# Shaping a minibinder for the ribonuclease P protein

Our target is the ribonuclease P protein component from Mycoplasmatota.

Target sequence: MKKKFRLTERKVFASITKSKKKVFSQKYLIHFQENSLPHIRIAIITNKVNFKSAVVRNKIKRQVRTFFDCIQNKNHSLDLLLIINTAFLTGQYDANKKDFLNLINKVINFNKFKKGN

Starting binder: QNSSFTYMFVSSEELKEMTRRLIEELIREGGKEGLRTAKKVARKLEEAGDDYVKIWPAHVEAFLVLQKVRAENQ

Structure prediction before any mutation:
Amino acid sequence: MKKKFRLTERKVFASITKSKKKVFSQKYLIHFQENSLPHIRIAIITNKVNFKSAVVRNKIKRQVRTFFDCIQNKNHSLDLLLIINTAFLTGQYDANKKDFLNLINKVINFNKFKKGN
Amino acid sequence: QNSSFTYMFVSSEELKEMTRRLIEELIREGGKEGLRTAKKVARKLEEAGDDYVKIWPAHVEAFLVLQKVRAENQ
């Protein structure tokens, strides 16, 4: 995952969590909002309360970055705050990937439909 | 079998209500494990208030335990 796709601005974290734009599964919660860039940015949150091992947190982030690289079209003006639930740990790689891409597609399709109005 | 769900644009109050429905089903169908989970999740909802990041894991816990006990009852 290229550095340009990383969401690191703290001001954005505060505004995006106040947004009503949310989607979730049992593994992921996505807060999302529009940005002014020609591409997606994503922050991947592995809470220390839920994931006490730094090795585990880093493995989760690395896996999710691999899933992000599988997004077919990243040219959407969207900021994503992705929170990982502990249900991720009991999932197999392919199931976690499919769930991630399904959620991302729902967010992208919502944004296209809203803009097309 | 693994079962999953996806929800979009659910408010914190809607998610709490959905979770309360799962608590009722856990009490009705879940035996000892269902009752224990229902009590735990109900306490988590009370403590969460409107904090979506706390409500969501409680909902997932109730959902997963209910699925487990339903599978065991077949």

Every structure and binding outcome here comes from computation, and none has been measured.

## Around the target's F24

We begin with L15Q/F63L. The binder's L15, in helix 1, rests against the target's F24, while F63, in helix 3, grazes the target's Q26. This variant is predicted to bind far worse than the starting design, which remains our reference. No reliable bound arrangement emerges. Polar glutamine may suit the aromatic ring poorly, but either mutation could be responsible.

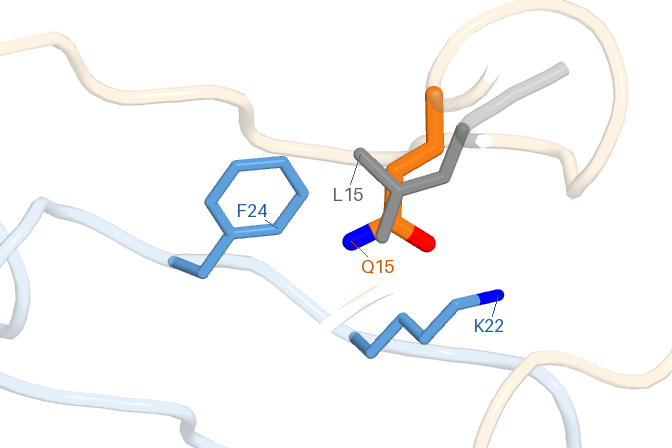
L15Q near target K22 and F24, with the old side chain gray, the new one orange and target residues blue. These views use one predicted model apiece and draw its polar contacts as dashes; the text follows the consensus of the predictions, so the two can differ.

Next comes T6V/F9L, in the binder's N-terminal loop. T6 touches target L103 and K106; F9 touches target K21, F32 and F110 and shares a backbone hydrogen bond with K22. The predicted effect on binding is favorable, and this becomes the reference. V6 keeps both partners, while L9 keeps the hydrogen bond and F110 but gives up F32. Trading a hydroxyl for a methyl may suit the target's nonpolar L103, though we cannot divide the credit.

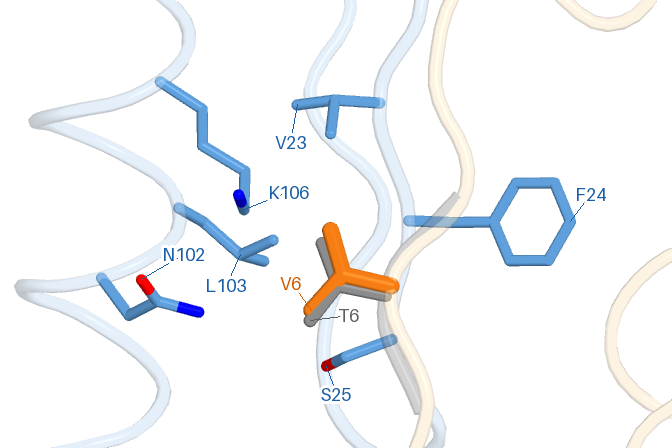
T6V near target L103 and K106.

Now take H59F, in helix 3, where the histidine has no consistent contact with the target. This binder is computed to bind far more strongly than the reference, so we carry it forward. F59 reaches the target's F24, and the added nonpolar ring probably helps bury that side chain.

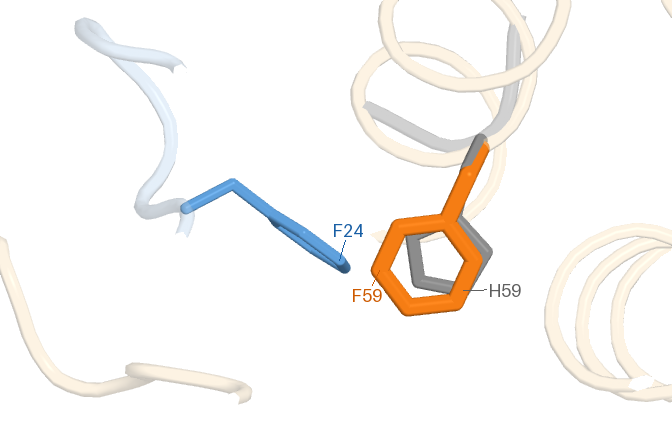
H59F beside target F24.

## The loop and the face of helix 3

In F5L/P57L, the loop's F5 starts out lying across target F24, S25 and Q26, and P57 in helix 3 just brushes target N85. The variant is expected to bind far worse, and we set it aside. Its placement is uncertain. Leucine may cover less surface than the ring, but the helix mutation could matter too.

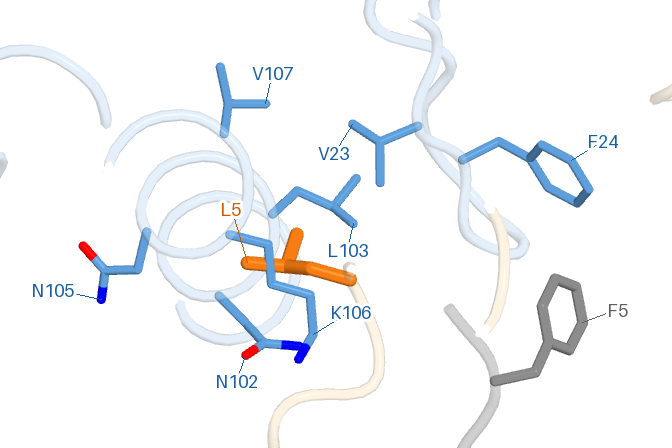
F5L, with the variant overlaid on the earlier design's pose, shown with target V23, F24, L103 and K106.

What about W56M/V60Y? In helix 3, W56 touches target F24, K27, Y28, L29, I83 and N85 and hydrogen-bonds to the S25 backbone; V60 meets target Q26. The computed effect is strongly unfavorable, so the reference stands. No convincing complex forms in the model. Losing the broad indole or adding bulk at position 60 could each explain that.

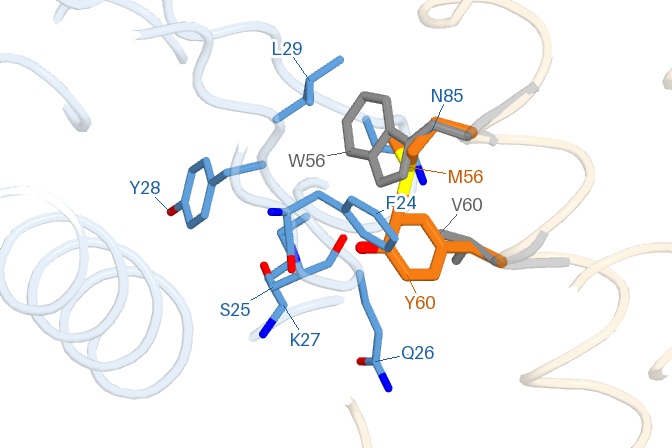
W56M/V60Y, overlaid on the earlier design's pose, with target F24 through L29 and N85.

With M8Y/V53Y, we change a loop methionine touching target V23, F32 and F110, and a helix 3 valine touching target I83. This binder is predicted to bind far more weakly than the reference and is dropped. Y8 exchanges target F32 for K106, Y53 adds target L29 and a hydrogen bond to H31, and the binder's V10 gains target F24. Losing F32 may outweigh those gains, though neither mutation is isolated.

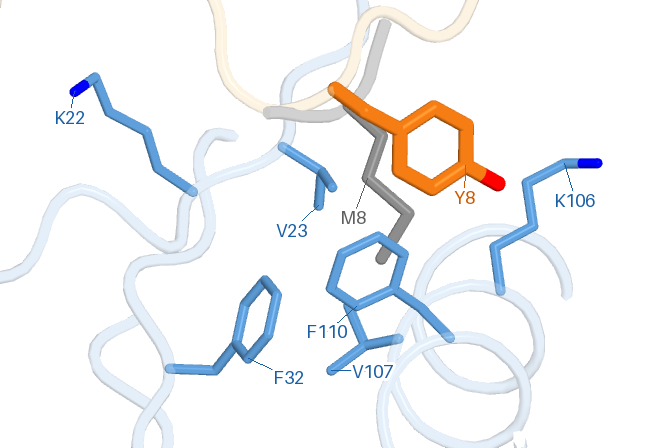
M8Y among target V23, F32, K106 and F110.

Y52W/L64Q alters two places along helix 3. Y52 sits against target K22, F24 and L29, and L64 against target Q26. The variant is predicted to bind far worse, so we keep the reference. Without a dependable pose, we can only suspect that tryptophan is too large or that leucine's nonpolar surface is missed.

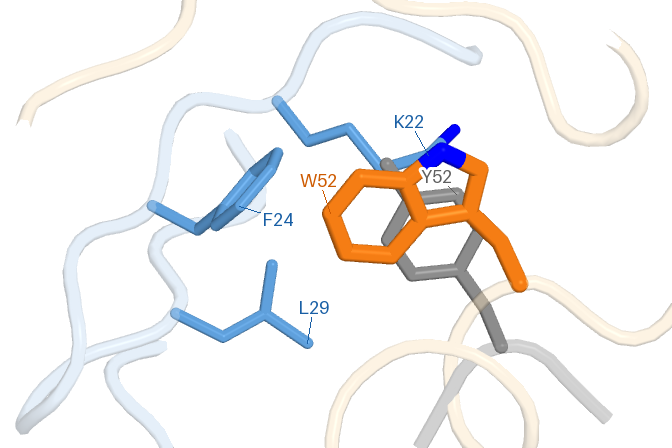
Y52W beside target K22, F24 and L29.

Back in the loop, consider F5M/L9K. F5 covers target F24 through Q26, while L9 lies by target K21 and F110, its backbone bonded to K22. The modelled effect is very unfavorable, and neither mutation stays. The binder cannot be placed with confidence. The target's nearby lysines might repel another positive charge, and this variant also removes the F5 ring.

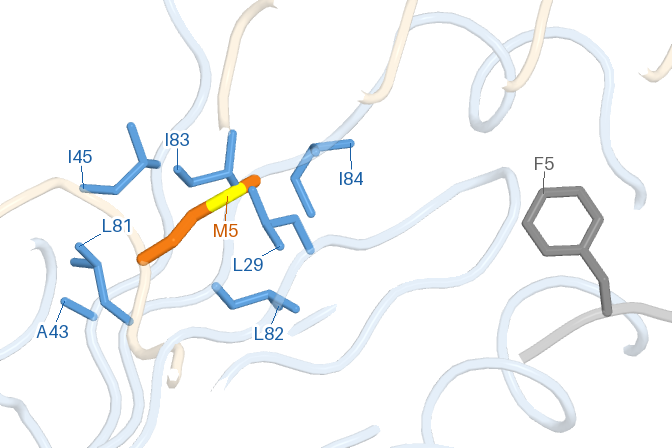
F5M, overlaid on the earlier design's pose, shown with target L29, I45, L81 and I83.

Here is V60Y alone, replacing the valine that meets target Q26. This binder is computed to bind far more weakly than the reference, so valine stays. Y60 spreads over target F24, S25 and Q26, exactly the contacts that the binder's F5 now loses. The tyrosine seems to displace its own loop. That could account for the W56M/V60Y result, leaving the cost of W56M unknown.

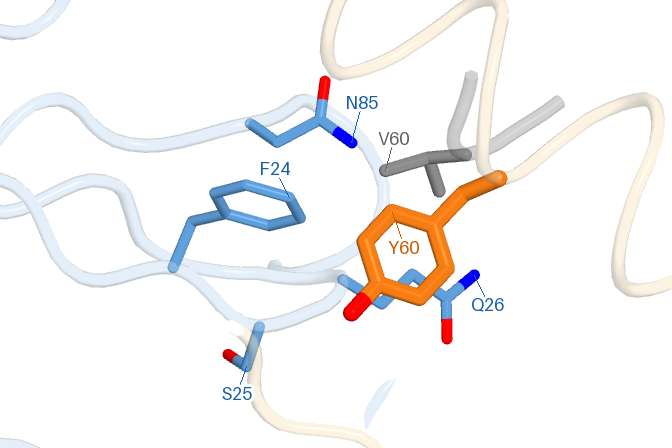
V60Y near target F24, S25, Q26 and N85.

M8E replaces the methionine lying among target V23, F32 and F110. The variant is expected to bind far worse and is not kept. E8 touches target V23 and K106 but neither phenylalanine. Both tyrosine and glutamate lose F32 here, which suggests that the site prefers a flexible, nonpolar side chain.

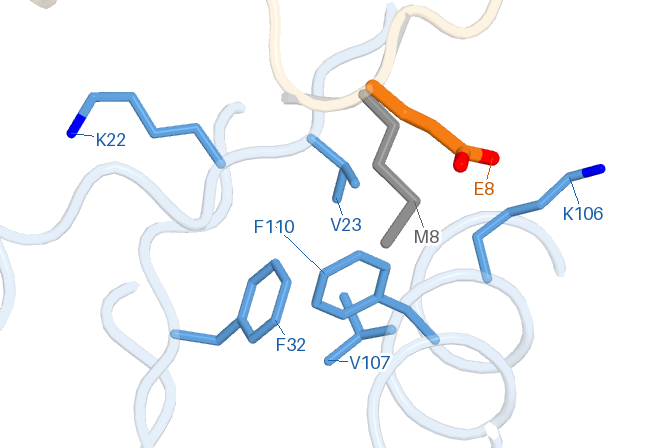
M8E among target V23, F32, K106 and F110.

## Along the target's K20 to Q26 stretch

Y7F/L9M changes two loop residues that pair with the target's backbone. Y7 bonds to and leans on target F24; L9 bonds to target K22 and touches K21 and F110. The predicted effect is about neutral, and the reference is unchanged. Both backbone bonds survive, F7 still meets target F24, and M9 adds target K20. The tyrosine hydroxyl appears dispensable.

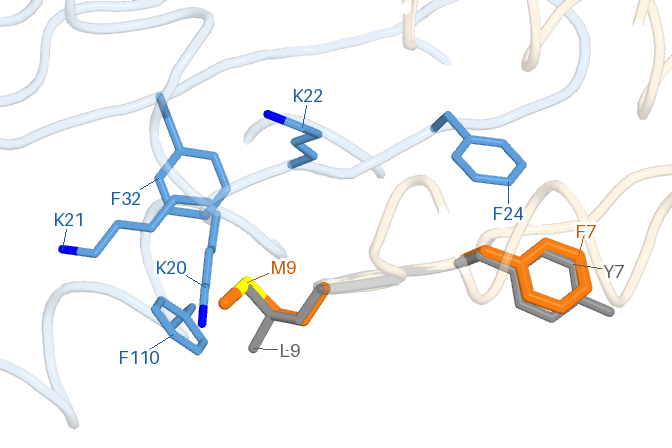
Y7F/L9M with target K20, K21, K22, F24 and F110.

L64V shortens a helix 3 residue that touches target Q26. This binder is modelled to bind about as strongly as the reference, which we retain. Valine still reaches Q26, so leucine's extra length seems to add little.

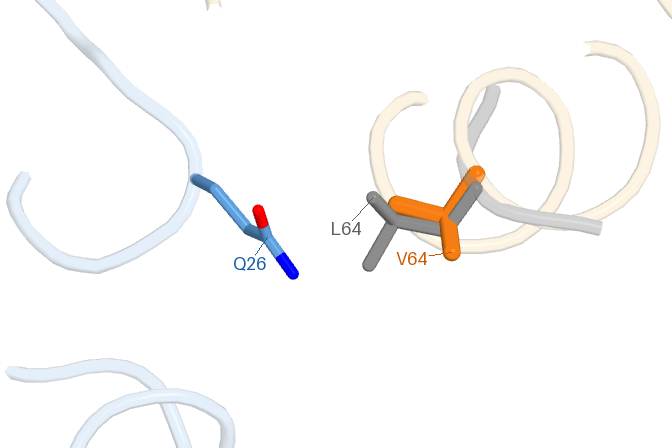
L64V beside target Q26.

In N2L/V60Q, both original residues neighbor target Q26: the loop's N2 skims it, and V60 rests on it. The variant is predicted to bind far worse, and we leave it behind. There is no trustworthy pose to explain why. Alongside V60Y, it hints that position 60 needs a compact side chain, although N2L may contribute.

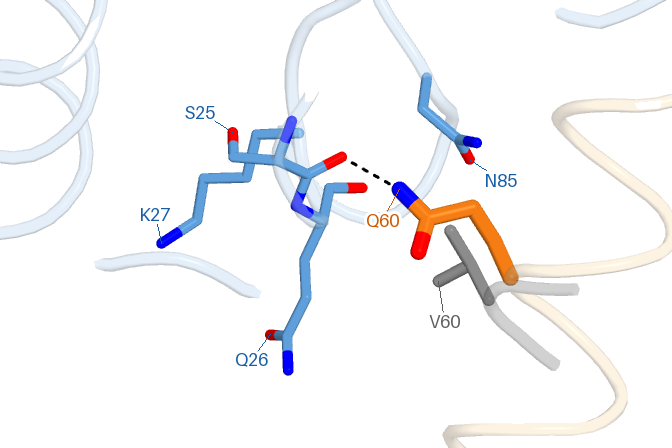
V60Q near target S25, Q26, K27 and N85.

Now consider L15E/Y52F. Both original residues touch target F24, and Y52 also reaches target K22 and L29. The computed effect is strongly unfavorable, so the reference holds. E15 forms a salt bridge with target K22 but leaves F24, and F52 loses target L29. The binder's L9 also shifts from target F110 onto K22 and F24. An ion pair may be poor compensation for lost nonpolar packing, a reading consistent with the L15Q variant.

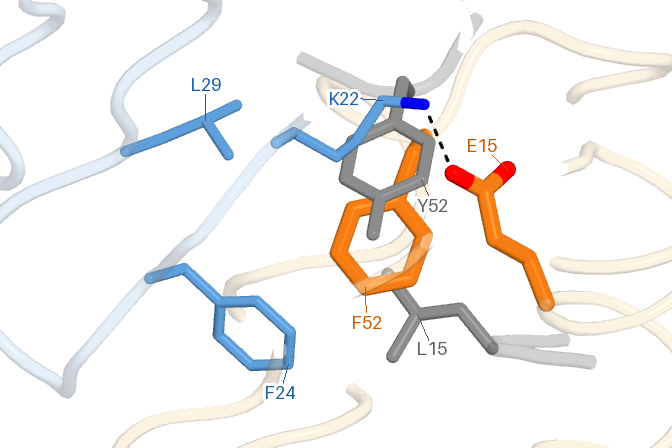
L15E/Y52F with target K22, F24 and L29.

## The edges of the interface

L9Y/L64F replaces two leucines with aromatic residues. L9 touches target K21 and F110 and bonds to K22; L64 touches target Q26. This binder is expected to bind far more weakly than the reference, so both leucines stay. Y9 adds target K20 and F32, F64 keeps target Q26, and the binder's M8 trades target F32 for K106. Y9 might crowd M8, but the original F9 shares F32 with M8, so the contacts do not fully explain the drop.

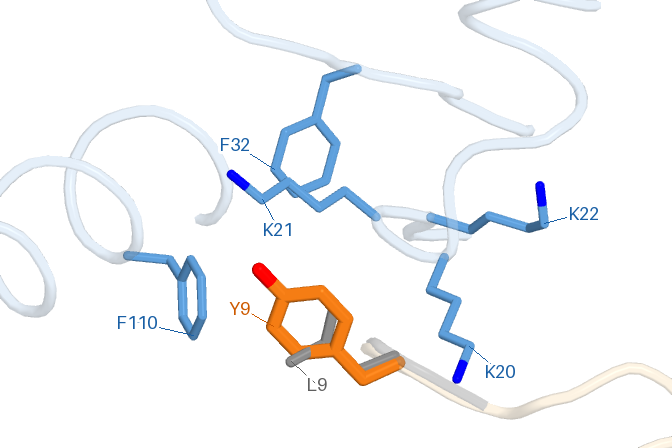
L9Y among target K20, K21, K22, F32 and F110.

V6P/P57E puts a proline into the loop and takes one out of helix 3. V6 touches target L103 and K106, while P57 scarcely reaches target N85. The predicted effect is favorable, and this becomes the reference. P6 keeps both partners, and E57 hydrogen-bonds to target N50. Elsewhere, the binder's M8, V10 and V53 gain target K106, F24 and L29, respectively. A stiffer loop, a more regular helix or the new hydrogen bond could each contribute.

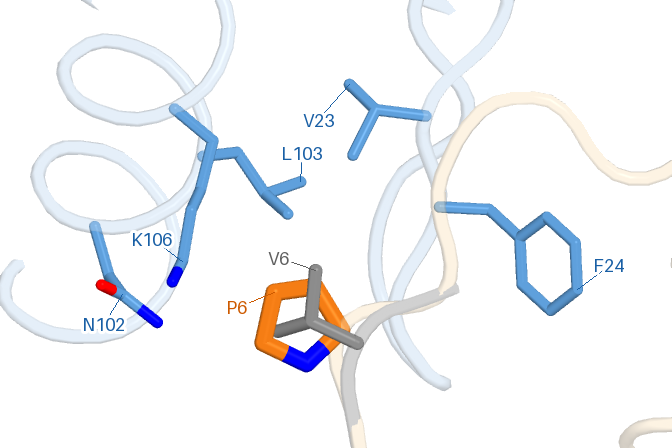
V6P near target V23, F24, L103 and K106.

## The whole interface

The best design overall carries T6P/F9L/P57E/H59F and is predicted to bind far better than the start, with a confidently modelled interface.

Final binder: QNSSFPYMLVSSEELKEMTRRLIEELIREGGKEGLRTAKKVARKLEEAGDDYVKIWEAFVEAFLVLQKVRAENQ

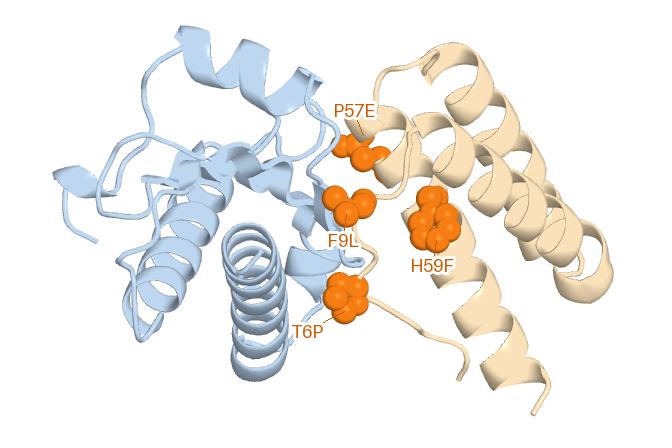
The final complex, with the target pale blue, the binder pale orange and side chains that differ from the start as orange spheres.

So what does this target want? The predictions favor a nonpolar enclosure around its F24, built from the binder's F5, Y7, V10, L15, Y52, W56 and F59. Phenylalanine at 59 is the clearest individual gain. They also favor a loop whose backbone pairs with the target at binder positions 7 and 9, with a flexible, nonpolar M8 reaching target F32 and F110.

Among the other binder positions, the favored designs have valine or proline at 6, leucine at 9, and small valines at 53 and 60. Glutamate at 57 does well together with proline at 6. Phenylalanine at 7 with methionine at 9 appears tolerated, as does valine at 64.

The predictions argue against glutamate at 8 and a bulky ring at 60. Less certainly, because those mutations come in pairs, they discourage polar residues at 15 and removing the ring at 5. Above all, they favor new contacts that leave the binder's existing packing in place.